# Mutating an antibody Fv against a molybdopterin synthase subunit

The starting design is an antibody Fv that sits across helices and loops of its target, the sulfur carrier subunit of molybdopterin synthase from Gammaproteobacteria. All structures and binding effects here are computed, not measured.

Target: MIKVLFFAQLKELLQCSQIELSINAPCDVDSLKQQIVNEHPNWQAHLNQNKVLAAVNQTMVDATHLINDGDEVAFFPPVTGG

Starting design: VH: QVQLQESGPGLVKPSETLSLTCTVSGFSVSSYSLHWVRQAPGKGLEWLGVIGSNGITRYNTPFTSRLTISVDTSKNQFSLKLSSVTAADTAVYYCARVDEGGLGHWGQGTLVTVSS VL: EIVLTQSPDFQSVTPKEKVTITCRASQSVHILLHWYQQKPDQSPKLLIKHATTLQSGIPSRFSGSGSGTDFTLTINSLEAEDAATYYCQQKLIGVWTFGQGTKLEIK

Numbering runs sequentially along each chain, without an antibody numbering scheme. Binder residues are marked VH or VL, and unmarked residues belong to the target.

VH Ser33 hydrogen-bonds to Asp62 and Thr64, and VH Val98 rests against both. VH Ser53 and VH Asn54 hydrogen-bond to His65, while VH Ile56 touches Leu66 and VH Arg58 touches Pro26. On the helical side of the site, VL Leu32 covers Asp30, Ser31 and Gln34, and VL His30 also meets Gln34. VL His50 hydrogen-bonds to Asp30, and VL Lys91 forms salt bridges with Asp28 and Asp30.

Each trial mutates the current lead, the best design so far, and is compared with it.

## 1. What does VH S33N do in CDR-H1?

Prediction: Computed affinity is about the same, so the starting design remains the current lead. Serine hydrogen-bonds to Asp62 and Thr64, whereas the longer asparagine bonds only to the Thr64 backbone. The pose shifts, costing VH Ser53 its bond to His65 but giving the VL Leu92 backbone one to Ser31. Gains and losses may roughly cancel.

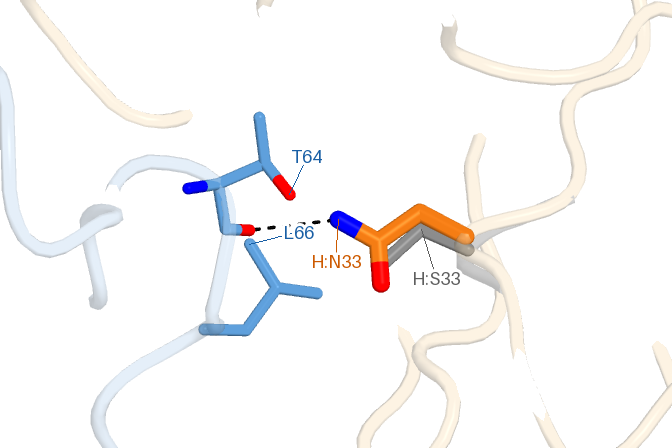
VH S33N near target Thr64 and Leu66, with the old binder laid onto the new pose, the old side chain gray, the new one orange and target residues blue. Dashes in these pictures mark polar contacts in a single prediction; some don't hold up in repeat predictions, and the text doesn't count them.

## 2. How does VH H35L fare in the same loop?

Prediction: The mutation is computed to be unfavorable. Histidine only grazes Thr64, and the leucine variant cannot be placed reliably on the target, so contacts do not explain the result. The histidine may help support the binding loops.

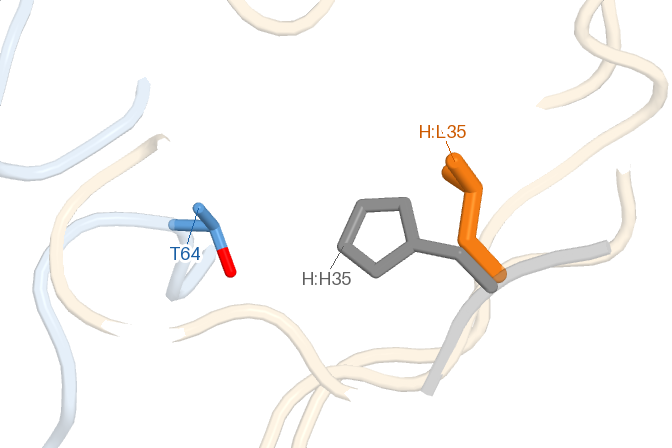
VH H35L near target Thr64, with the variant laid onto the earlier pose.

## 3. What follows from moving a side-chain branch with VH I56L?

Prediction: Predicted affinity rises, and this variant becomes the current lead. At this CDR-H2 position, isoleucine touches only Leu66, while leucine also reaches Pro26 and Asn68. The pose shifts: VH Val50 meets Leu66, VH Arg58 hydrogen-bonds to the Pro26 backbone, and the VL Leu92 backbone bonds to Ser31. VH Ser33 gives up its original hydrogen bonds. Leucine's shape may fit these target loops well enough to outweigh that loss.

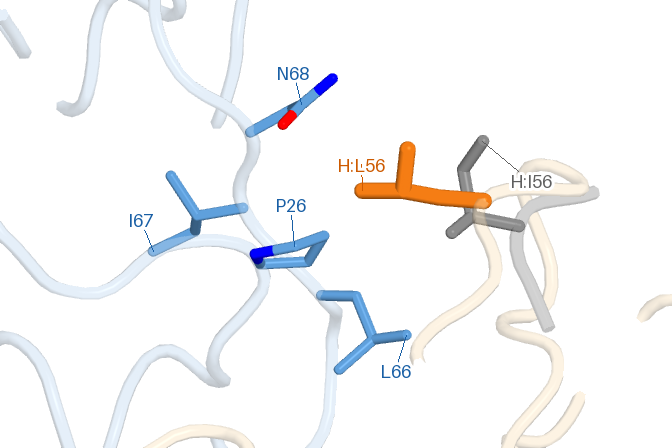
VH I56L with target Pro26, Leu66, Ile67 and Asn68.

## 4. What does the opposite swap, VL L32I, do in CDR-L1?

Prediction: Here predicted affinity falls. Both side chains lie against Asp30 and Gln34, but the binder settles differently. VH Ser31 gains hydrogen bonds to the Met60 and Asp62 backbones, while VH Ser33, VH Asn54 and VL Leu92 lose bonds to Thr64, Leu66 and Ser31, respectively. Isoleucine branches closer to the backbone, which may suit the target helix less well.

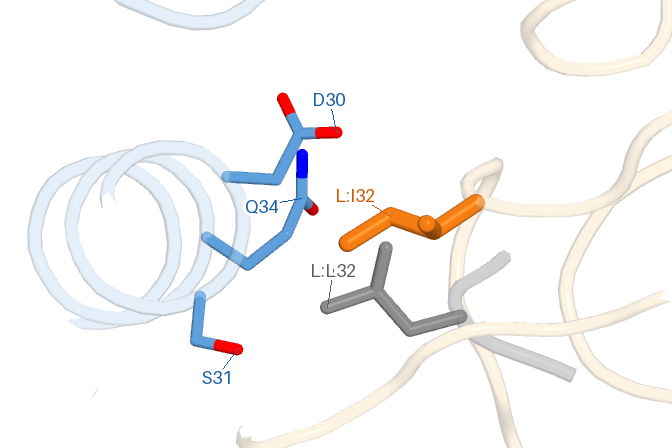
VL L32I with target Asp30, Ser31 and Gln34.

## 5. What happens when VH R58S shortens a CDR-H2 side chain?

Prediction: The change is computed to be unfavorable. In the current lead, arginine hydrogen-bonds to Asn24 and the Pro26 backbone. Serine merely touches Pro26, probably being too short to make those bonds. An added contact between VL His50 and Asp30 apparently does not compensate in this setting.

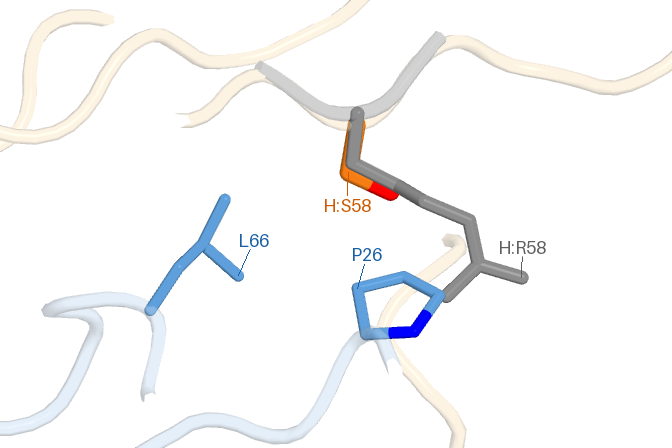
VH R58S near target Pro26 and Leu66, with the old binder laid onto the new pose.

## 6. How does an aromatic ring compare there, in VH R58Y?

Prediction: With tyrosine, predicted affinity falls. The ring lies against Ala25, Pro26 and Leu66, but arginine's hydrogen bonds to Asn24 and Pro26 disappear. In this lead, broader packing seems a poor exchange for polar contacts with the target loop.

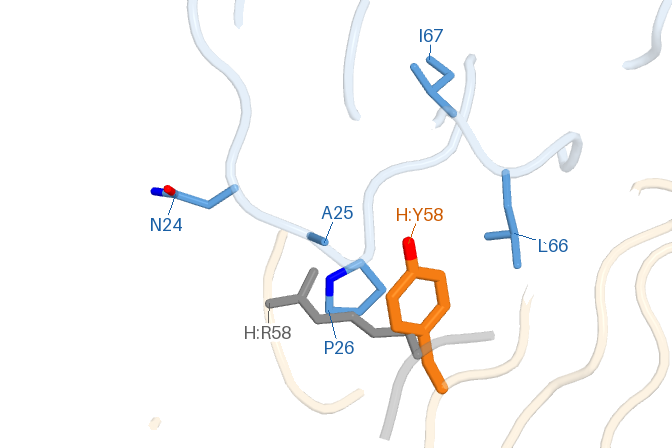
VH R58Y with target Asn24, Ala25, Pro26 and Leu66.

## 7. What does VH G101Y do in CDR-H3?

Prediction: This mutation is computed to be favorable and joins VH I56L in the current lead. Glycine hardly reaches Thr64, whereas tyrosine packs against Asp30 and Ala63. VL Leu32 also picks up Ser31, and the VL Leu92 backbone gains a hydrogen bond to Gln35. The ring probably fills space that glycine leaves empty, without bringing a charge to the acidic Asp30.

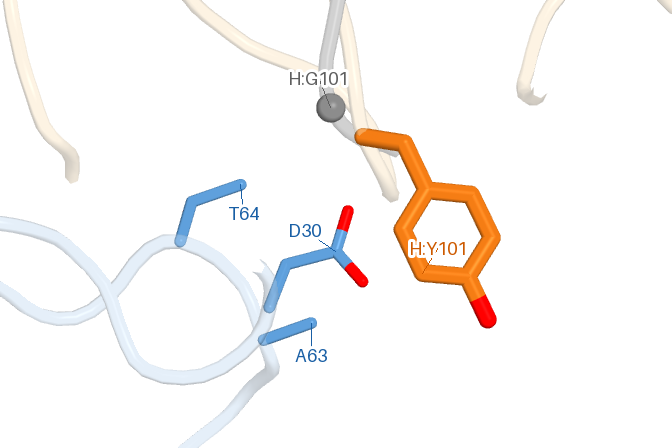
VH G101Y with target Asp30, Ala63 and Thr64.

## 8. What comes of removing a CDR-L1 side chain with VL H30G?

Prediction: Predicted affinity rises, and the mutation is carried forward. Histidine leans on Asn38, while glycine only brushes Gln34 and Asn38. The backbone of neighboring VL Ile31 now hydrogen-bonds to Gln34, although VH Val50 loses touch with Leu66. A small, flexible glycine may let the loop's backbone approach the target helix.

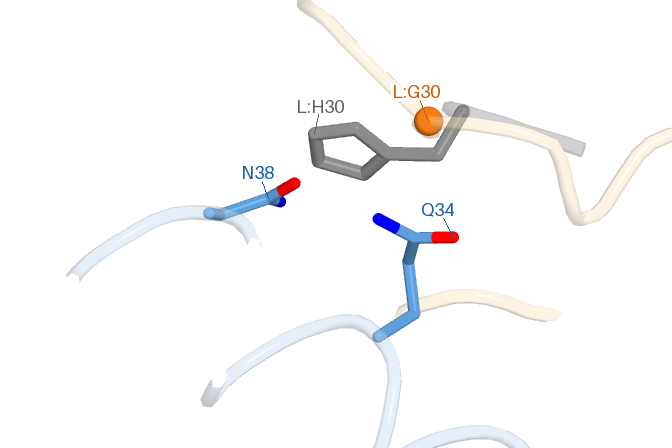
VL H30G with target Gln34 and Asn38.

## 9. What does VH G52W do in CDR-H2?

Prediction: Predicted affinity falls sharply. Glycine makes only glancing contact with Leu66, and the tryptophan variant yields no trustworthy pose from which to read contacts. One possibility is that the large ring system has no room between CDR-H2 and the target.

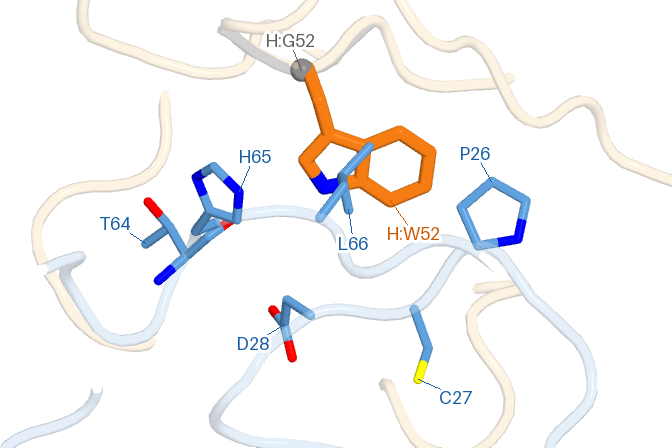
VH G52W near target Pro26, Asp28, Thr64, His65 and Leu66, with the variant laid onto the earlier pose.

## 10. How does VH Y101D fare in CDR-H3?

Prediction: Aspartate is computed to be unfavorable, so tyrosine stays. The packing against Asp30 and Ala63 is lost, and a negative charge now sits close to Asp30. Repulsion and lost packing probably both contribute, despite a new hydrogen bond from VH Arg58 to the Ala25 backbone.

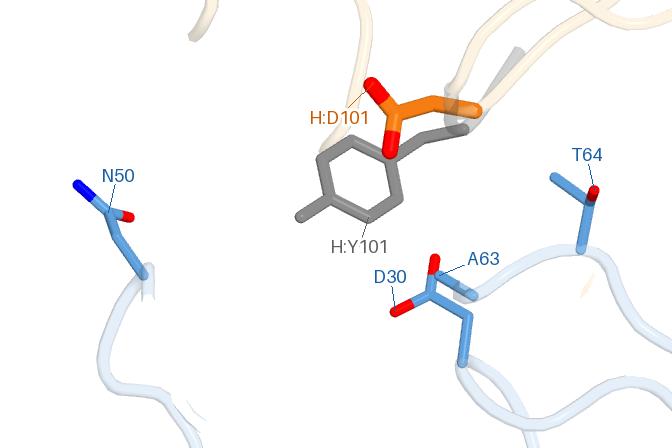
VH Y101D with target Asp30, Asn50, Ala63 and Thr64.

## 11. What does VH R58S do alongside VH Tyr101 and VL Gly30?

Prediction: Predicted affinity is essentially unchanged, and the current lead keeps its arginine. Serine again trades hydrogen bonds to Asn24 and Pro26 for simple contact with Pro26. VH Val50 regains Leu66, and a backbone hydrogen bond to Ser31 passes from VL Leu92 to VL Lys91. The contrast with trial 5 suggests that arginine's value depends on the rest of the interface.

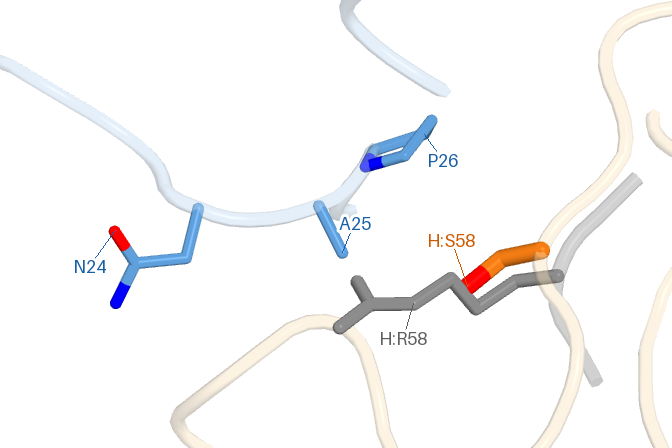
VH R58S with target Asn24, Ala25 and Pro26.

## 12. What happens when VL G30L adds a hydrophobic side chain?

Prediction: The addition makes predicted affinity fall. Leucine packs against Gln34 and Asn38, which glycine scarcely touches. However, VL Ile31 exchanges its backbone hydrogen bond to Gln34 for packing, and VL Leu92 loses contact with Gln34. That bond is absent with both histidine and leucine at VL position 30, suggesting that bulk here holds the loop's backbone away from the helix.

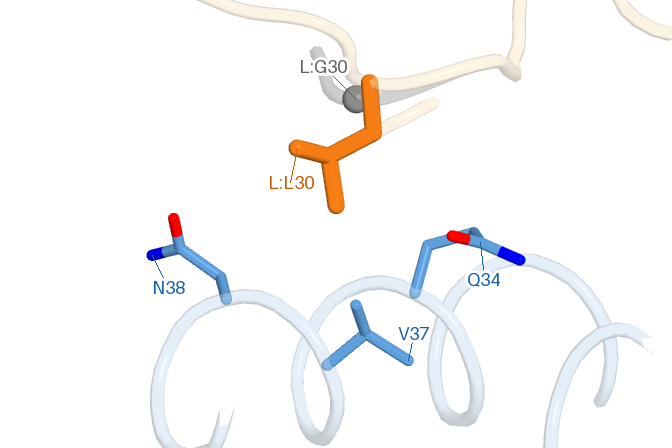
VL G30L with target Gln34, Val37 and Asn38.

## 13. How does VH G52F fare in CDR-H2?

Prediction: It is computed to be strongly unfavorable. Phenylalanine presses against His65 and Leu66, where glycine only skims Leu66, and the pose shifts. VH Asn54 loses its hydrogen bonds to His65 and the Leu66 backbone, and VH Ser33 switches from the Thr64 backbone to Asp62. Together with the tryptophan result, this suggests that a large ring here disrupts the fit against the target loop.

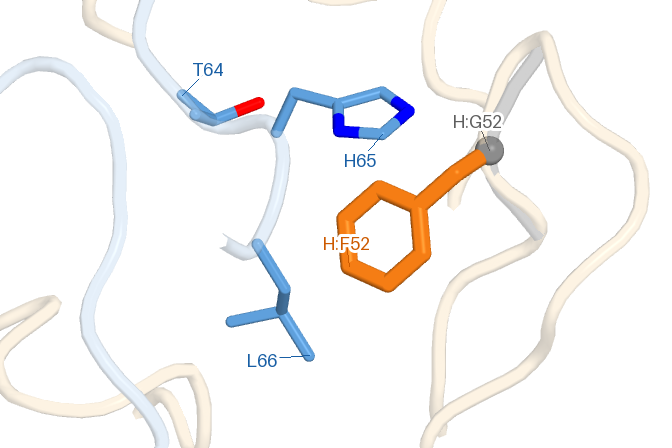
VH G52F near target Thr64, His65 and Leu66, with the old binder laid onto the new pose.

## 14. What follows from placing a charge in CDR-L3 with VL L92E?

Prediction: Predicted affinity falls. Leucine lies against Gln34 and Gln35 while its backbone hydrogen-bonds to Ser31 and Gln35. Glutamate keeps the Gln34 contact and bonds to Asn38, but gives up the Gln35 packing and those backbone bonds. Although VL Lys91 takes over the bond to Ser31, the loop may sit less snugly on the helix.

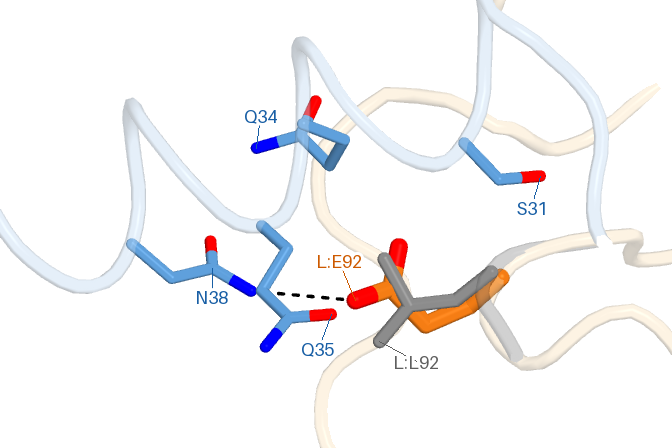
VL L92E with target Ser31, Gln34, Gln35 and Asn38.

## 15. What does a larger CDR-L1 side chain do in VL L32W?

Prediction: Tryptophan is computed to be unfavorable. Where leucine covers Asp30, Ser31 and Gln34, tryptophan hydrogen-bonds to Asp30 and spreads over Asp30, Lys33, Gln34, Val37 and Asn48. Backbone bonds to Gln34 and Ser31 move from VL Ile31 and VL Leu92 to VL Val29 and VL Lys91, and VH Arg58 loses a bond to Asn24. The wider footprint may come at the expense of the surrounding fit.

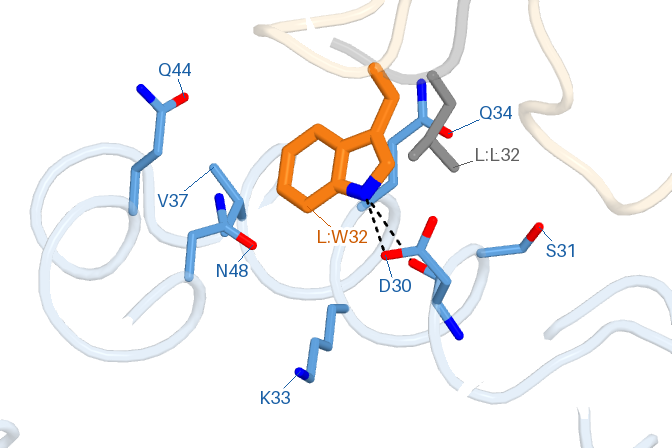
VL L32W with target Asp30, Ser31, Lys33, Gln34, Val37 and Asn48.

## 16. How does VL L92H fare in CDR-L3?

Prediction: With histidine, predicted affinity falls. Like leucine, it rests against Gln34 and Gln35, and it adds a hydrogen bond to Asn38, but the backbone bonds to Ser31 and Gln35 are gone. As with glutamate, a side-chain bond to Asn38 seems not to replace them.

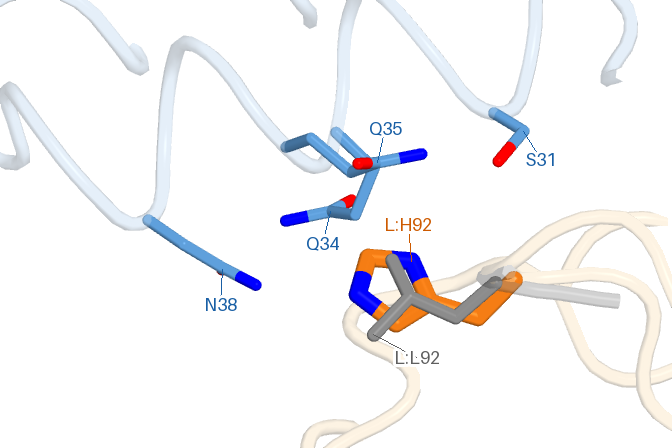
VL L92H with target Ser31, Gln34, Gln35 and Asn38.

## Which design comes out best?

The lead from trial 8, carrying VH I56L, VH G101Y and VL H30G, is the best overall. Its predicted affinity is far above that of the starting design, and its interface is modelled with confidence.

Final design: VH: QVQLQESGPGLVKPSETLSLTCTVSGFSVSSYSLHWVRQAPGKGLEWLGVIGSNGLTRYNTPFTSRLTISVDTSKNQFSLKLSSVTAADTAVYYCARVDEYGLGHWGQGTLVTVSS VL: EIVLTQSPDFQSVTPKEKVTITCRASQSVGILLHWYQQKPDQSPKLLIKHATTLQSGIPSRFSGSGSGTDFTLTINSLEAEDAATYYCQQKLIGVWTFGQGTKLEIK

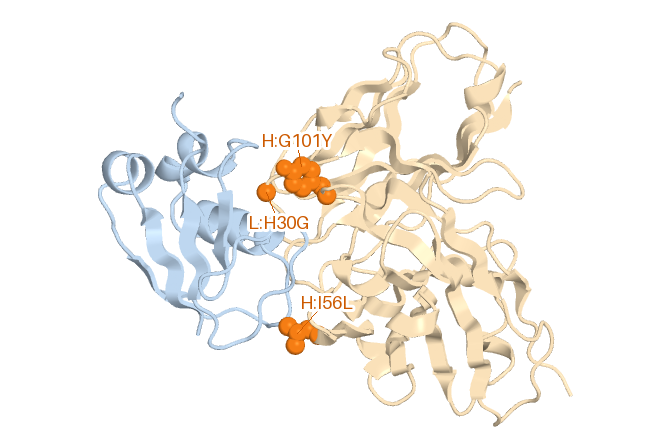
The whole final complex, with the target pale blue, the binder pale orange and side chains that differ from the start as orange spheres.

## What does this target want from a binder?

Around the acidic Asp28 and Asp30, the predictions favor positive or neutral partners: VL Lys91 for salt bridges, VL His50 for a hydrogen bond and the VH Tyr101 ring for packing. Of these, only the last position is varied here.

Along the helix bearing Ser31, Gln34 and Gln35, they favor medium-sized hydrophobic side chains, VL Leu32 and VL Leu92, together with hydrogen bonds from the binder's backbone. VL Gly30 appears to make room for one such bond.

Against the target's loops, they favor leucine at VH position 56 to cover Leu66 and Asn68, and glycine at VH position 52. The small polar VH Ser33 and VH Asn54 supply hydrogen bonds to the stretch from Thr64 to Leu66. VH Arg58 reaches Asn24 and Pro26, though serine does about as well in the final design.

The predictions argue against large rings at VH position 52, leucine at VH position 35, a negative charge beside Asp30, bulk at VL position 30, isoleucine or tryptophan at VL position 32, and polar replacements for VL Leu92. Added side-chain contact is often unfavorable in these models when it displaces existing backbone hydrogen bonds.